Interviewer: The target is a bacterial helix-turn-helix domain protein: MTAPNEKDIRKKFGERLRYLRGIYKLSQEDLAHLCDLDRSYIGGVERGERNVSLLNIKKIADALSISPREFFDE

The starting nanobody, numbered sequentially along its chain, is: QVQLVESGGGLVQAGGSLRLSCVVSGSNLDNNFLGWYRQAPGKQRELVAAINPPGKTAYVDSVKGRFTISKDNAKKTVYLQMNSLKPEDTADYFCNLIRGGPGPIIVWGQGTQVTVSS

The two are predicted to dock like this:
Amino acid sequence: MTAPNEKDIRKKFGERLRYLRGIYKLSQEDLAHLCDLDRSYIGGVERGERNVSLLNIKKIADALSISPREFFDE
Amino acid sequence: QVQLVESGGGLVQAGGSLRLSCVVSGSNLDNNFLGWYRQAPGKQRELVAAINPPGKTAYVDSVKGRFTISKDNAKKTVYLQMNSLKPEDTADYFCNLIRGGPGPIIVWGQGTQVTVSS
Repeated sequence: MTAPNEKDIRKKFGERLRYLRGIYKLSQEDLAHLCDLDRSYIGGVERGERNVSLLNIKKIADALSISPREFFDE
Repeated sequence: QVQLVESGGGLVQAGGSLRLSCVVSGSNLDNNFLGWYRQAPGKQRELVAAINPPGKTAYVDSVKGRFTISKDNAKKTVYLQMNSLKPEDTADYFCNLIRGGPGPIIVWGQGTQVTVSS
């Protein structure tokens, strides 16, 4: 694993989110609904195409009943 | 330690109803992702319904309008009301609790069998 840069950070976050969503066996649409966010937003975040906001990180963490740190831990 | 015990499964004719219960010990319900999953023979376990800490719910498309997840925090019990049952709903049904922290804790019950005859 290389050290992250801005694009690496977005990509790593998206990969982690996809992994966590897979543990819950949720579709992107299911996760978006549970977070009160758009499916296209979740899809873009998972692909590393969006700079996810702090508030949306918290919304996703709350929806999954996890600490936000889970998005940044290996 | 957190434990989940499912009950309420059984044999039912198509079109019938069942209510599954999942009693949670060792935790409250309020801050946890709670779900019902099912696994038919030879298939992978799939989400059926979920309710999260904000109180939002999600359902797999095949059960929308027929199944309802709910919880009773005082009884520490999660429910799945299953109406208009179809043979395709035949599976082992598992309750699940996921709690955040350093490394999320994932707890499964032992399951309860639902068999829907035509």

Designer: All the structures and binding effects here are computed, and would take experiments to confirm.

Interviewer: What does Y59R do in the first round?

Designer: Predicted affinity falls. The binder's Y59, in CDR2, only grazes target D30, and arginine does the same, forming no salt bridge. The contacts don't explain the loss.

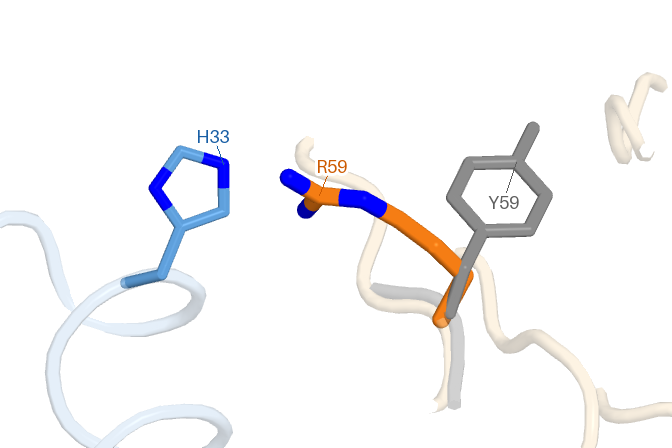
Y59R near target H33, with the old side chain gray, the new one orange and the target's residues blue. The close-ups each come from a single predicted structure, whose polar contacts are dashed; some don't hold up in repeat predictions, and the text doesn't count them.

Interviewer: What about N52M with I98Y?

Designer: Predicted binding is far weaker. N52, in CDR2, hydrogen-bonds to the backbone of target L34 and A63, while I98, in CDR3, rests against target Y24. The variant cannot be placed reliably. Methionine lacks the amide for those bonds and tyrosine adds bulk, so either could be responsible.

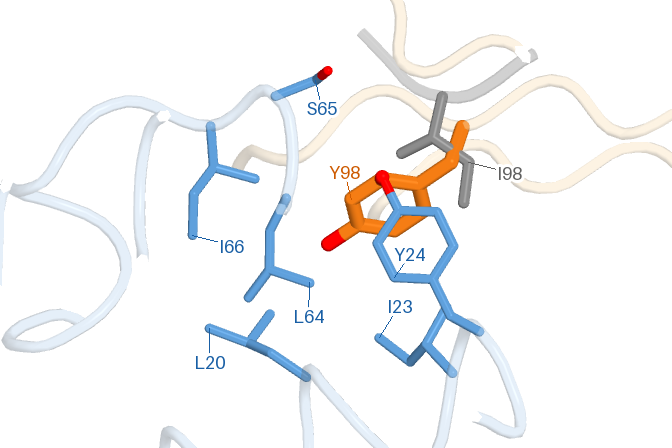
I98Y with target I23, Y24, L64 and S65.

Interviewer: And N52D with P104R?

Designer: That pair is predicted to be strongly deleterious, again with an uncertain binding position. Aspartate keeps asparagine's shape but cannot donate hydrogen bonds to backbone carbonyls. That may matter, though replacing CDR3's P104, at the fringe of target I66 and E70, could also contribute.

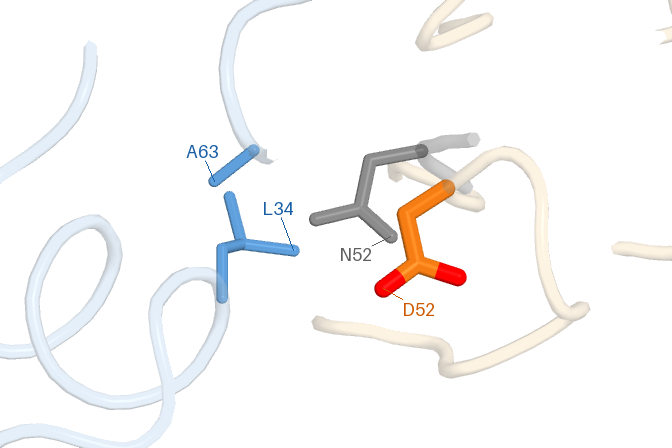
N52D laid onto the earlier design's pose, beside target L34 and A63.

Interviewer: Next come N52W and G103K.

Designer: They give a much poorer predicted binder, with no dependable model of the complex. Tryptophan may crowd N52's site, and lysine may distort CDR3 where the backbone of G103 bonds to target E70. The effects can't be separated.

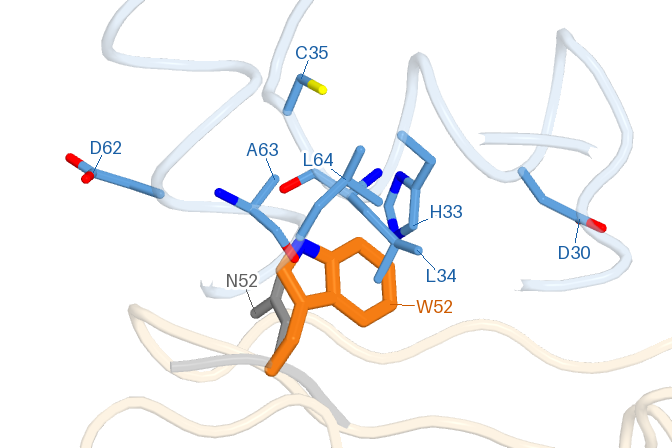
N52W laid onto the earlier design's pose, among target H33, L34, A63 and L64.

Interviewer: How do K56E and P102M fare?

Designer: Predicted affinity falls sharply, and the binder's placement becomes unclear. K56, in CDR2, lies against target L34 and forms a salt bridge with target D36, so glutamate would plausibly turn attraction into repulsion. CDR3's P102 only brushes target E70, but its mutation may share the blame.

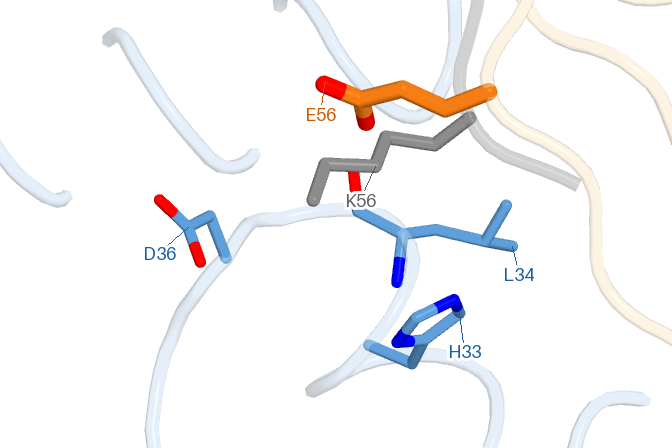
K56E laid onto the earlier design's pose, with target H33, L34 and D36.

Interviewer: What happens with N31I, in CDR1?

Designer: It is predicted to be roughly neutral. N31 hardly reaches target S65. I31 bonds to it through the backbone, while the binder's F33 and I98 lose their own backbone bonds to it, perhaps an even trade. The starting design remains the current lead.

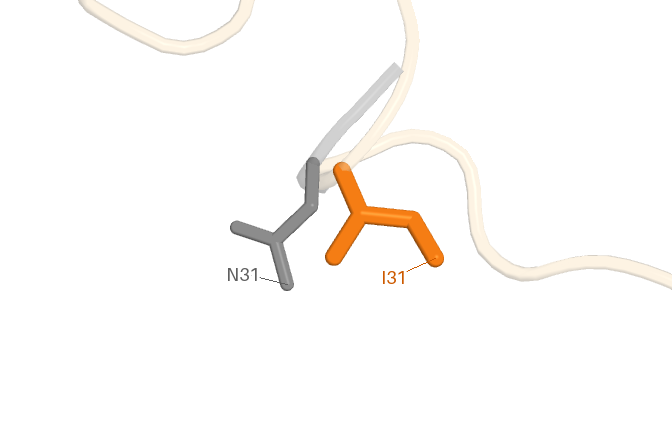
N31I, with no target residue close enough to be drawn.

Interviewer: And A58E, in CDR2?

Designer: Predicted binding is much weaker. Alanine sits against target L34, and with glutamate no trustworthy arrangement emerges. A negative charge is probably unwelcome beside that leucine and the target's acidic D30.

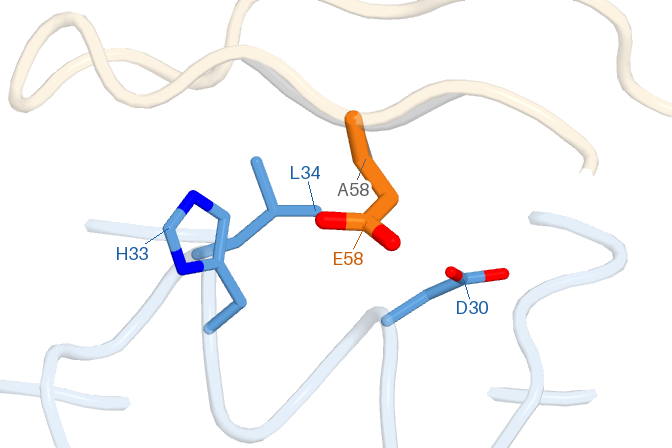
A58E laid onto the earlier design's pose, facing target D30, H33 and L34.

Interviewer: What about F33I with P54L?

Designer: The combination is predicted to be highly deleterious. CDR1's F33 spans target Y24, L26, L34 and L64, whereas isoleucine reaches only Y24 and L64 and loses the backbone bond to S65. In CDR2, leucine at 54 keeps target D62 but gives up A63. The binder's T57 also loses its bond to target H33, and its D61 approaches the like-charged target E29. Thinner hydrophobic packing is a plausible cause, though neither mutation is isolated.

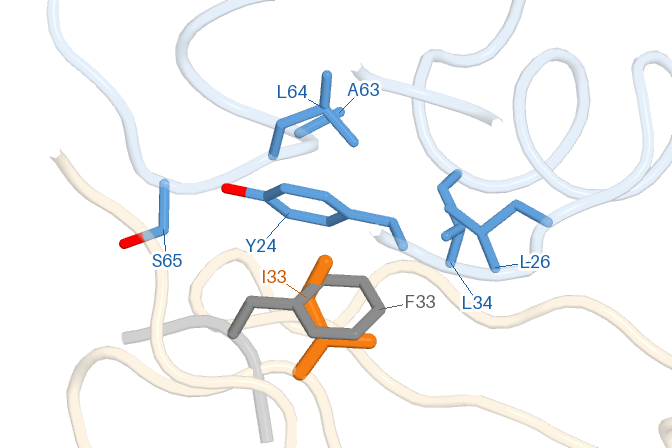
F33I among target Y24, L26, L34 and L64.

Interviewer: How does P102G do?

Designer: Predicted affinity rises, and this becomes the current lead. Glycine skims target E70 just as proline does, and the binder's framework Y37 actually loses its packing against target Y24. The contacts don't explain the gain, though a more flexible CDR3 might settle more comfortably.

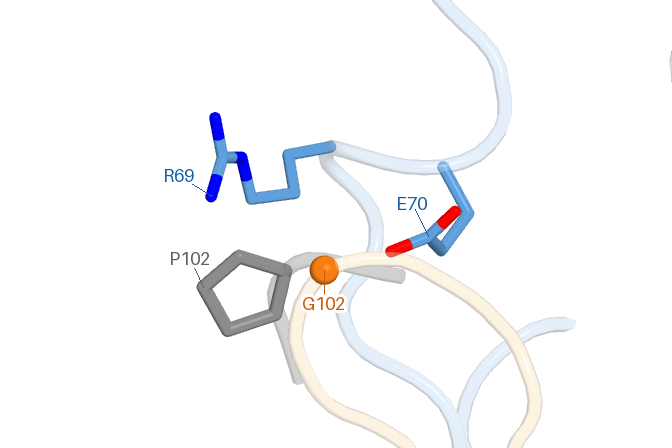
P102G near target R69 and E70.

Interviewer: On that background, what do F33V and N52W do?

Designer: The result is a far poorer predicted binder that cannot be positioned with confidence. Valine would cover less of the target's hydrophobic patch than phenylalanine, and tryptophan would remove N52's amide. Either might be enough.

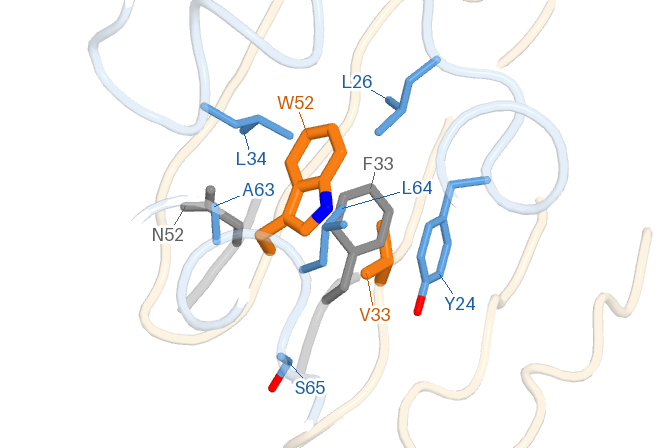
F33V and N52W with target Y24, L26, L34, A63 and L64.

Interviewer: Then P53S with G100S?

Designer: Predicted binding is stronger, so both join P102G in the current lead. In CDR2, P53 merely leans on target S65, whereas serine hydrogen-bonds to it through both backbone and side chain. In CDR3, G100's backbone bond to target S65 gives way to S100 nestling against I66 and E70 and bonding to E70 and the backbone of S67.

Elsewhere, the binder's Y37 regains target Y24 and K56 bonds to the backbone of target H33, although N52 lets go of target L34 and F33 loses its bond to S65. Small hydroxyl groups seem to suit this polar stretch, but the credit belongs to the pair.

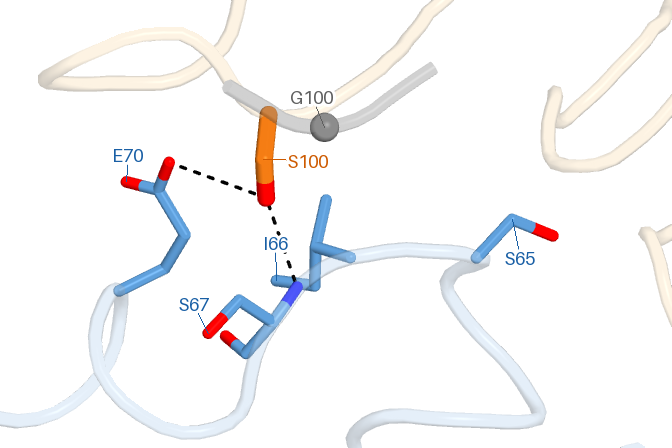
G100S with target S65, I66, S67 and E70.

Interviewer: What follows from I98T and G102A?

Designer: Predicted affinity drops steeply. Threonine still meets target Y24, and alanine remains at the edge of target E70. However, the binder's S100 loses its packing against E70, G101 its backbone bond to E70, and K56 its bond to target H33. A less hydrophobic residue at 98 or a stiffer loop at 102 could be the cause.

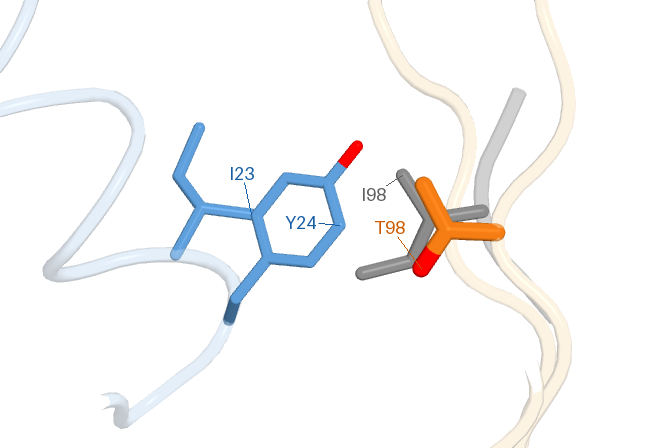
I98T beside target I23 and Y24.

Interviewer: And R99T, also in CDR3?

Designer: It is predicted to be deleterious. Arginine has only glancing contact with target S65 and I66, and threonine makes none that persists. The binder's Y37 loses its packing with target Y24, and G101 its bond to target E70, so R99 may help indirectly by shaping the loop.

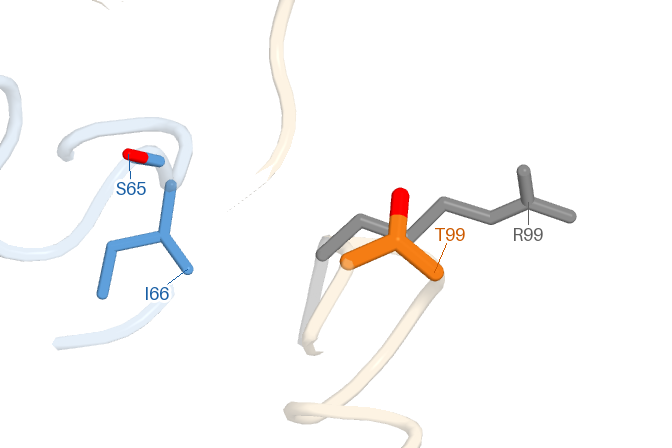
R99T near target S65 and I66.

Interviewer: What does G103Y do?

Designer: It makes a much poorer predicted binder. Tyrosine hydrogen-bonds to target Y19 and lies against Y19 and I23, but glycine's backbone bond to target E70 disappears. The binder's S100 loses its bond to target S67, K56 its bond to H33, and F33 trades L64 for L34. Binder D61 again nears target E29. A large side chain here seems to win local contacts by displacing the rest of the interface.

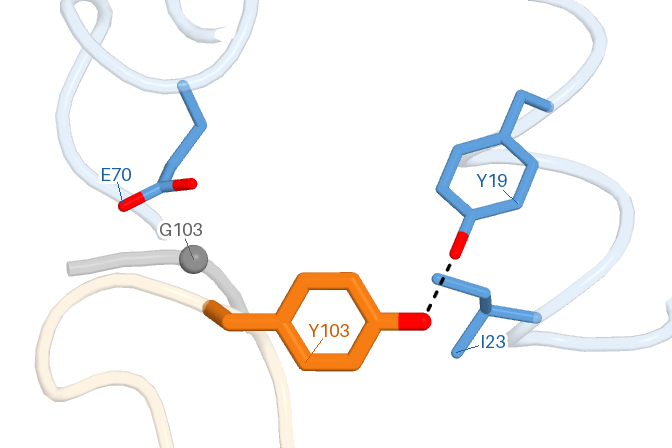
G103Y with target Y19, I23 and E70.

Interviewer: How about N32A with A58L?

Designer: The pair is predicted to be beneficial and is carried into the current lead. Position 32, in CDR1, is marginal to target S65 before and after. At 58, alanine reaches only target L34, while leucine also covers D30 and H33. Elsewhere, the binder's S53 settles against target S65 and P104 shifts from L20 to E70, while F33 loses L26 and G101 its bond to E70.

Given the A58E result, this site appears to accept extra bulk when it is nonpolar. Leucine is the likelier contributor, though N32A cannot be discounted.

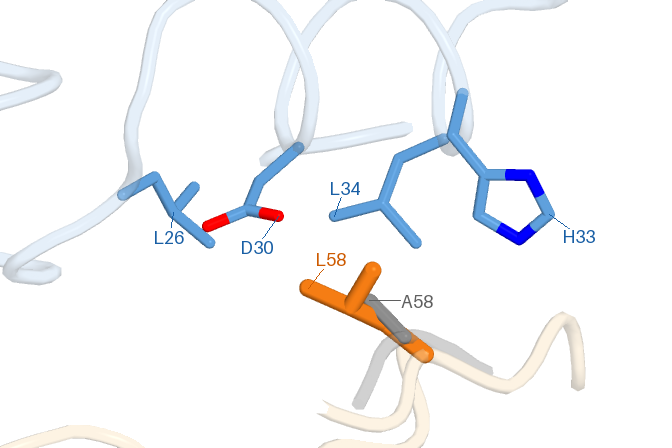
A58L with target L26, D30, H33 and L34.

Interviewer: And G101D?

Designer: Predicted affinity is essentially unchanged, and the mutation is not kept. Glycine sits at the margin of target R69 and E70, and aspartate finds no lasting partner, not even the oppositely charged R69.

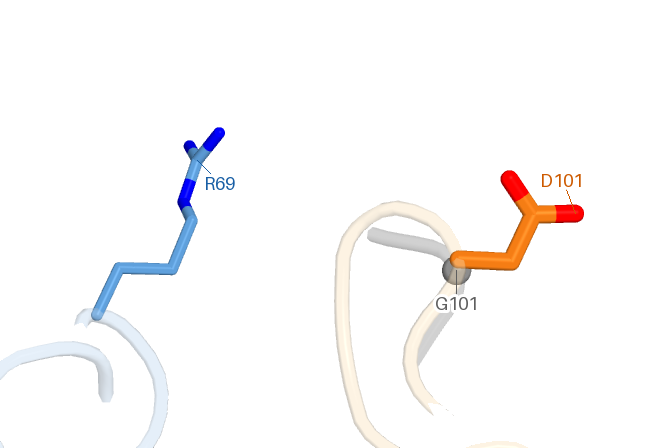
G101D near target R69.

Interviewer: Which design comes out best overall?

Designer: The one carrying N32A, P53S, A58L, G100S and P102G. Its predicted binding is far stronger than the starting design's, and its interface is modelled with confidence: QVQLVESGGGLVQAGGSLRLSCVVSGSNLDNAFLGWYRQAPGKQRELVAAINSPGKTLYVDSVKGRFTISKDNAKKTVYLQMNSLKPEDTADYFCNLIRSGGGPIIVWGQGTQVTVSS

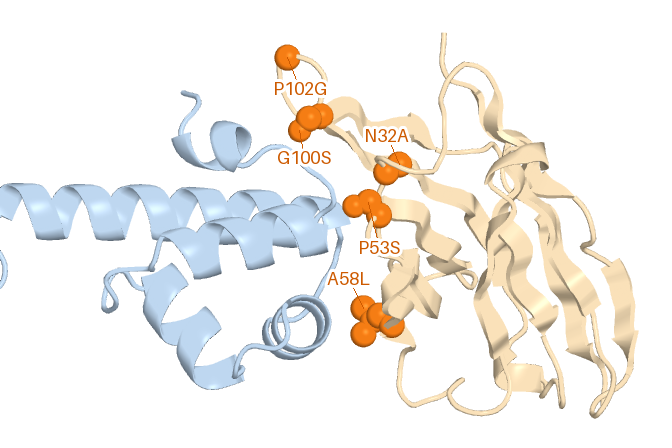
The whole final complex, with the target pale blue, the binder pale orange and the side chains that differ from the start as orange spheres.

Interviewer: So what does this target want from a binder?

Designer: The predictions favor hydrophobic cover for target I23 and Y24, supplied by the binder's F33, Y37, I98 and I106. Along target D30, H33, L34 and D36, they favor nonpolar L58, positively charged K56 and a backbone bond from T57. From target A63 to E70, they favor small hydrogen-bonding side chains, namely N52, S53 and S100. In CDR3, they favor glycine at 102 and 103, with R99 retained.

They argue against acid at 58, bulk at 103 and arginine at 59. Replacing N52, shrinking F33, changing I98 and reversing K56's charge also look unfavorable, though each appears only alongside another mutation. New contacts at one position are not predicted to help when they come at the expense of the surrounding interface.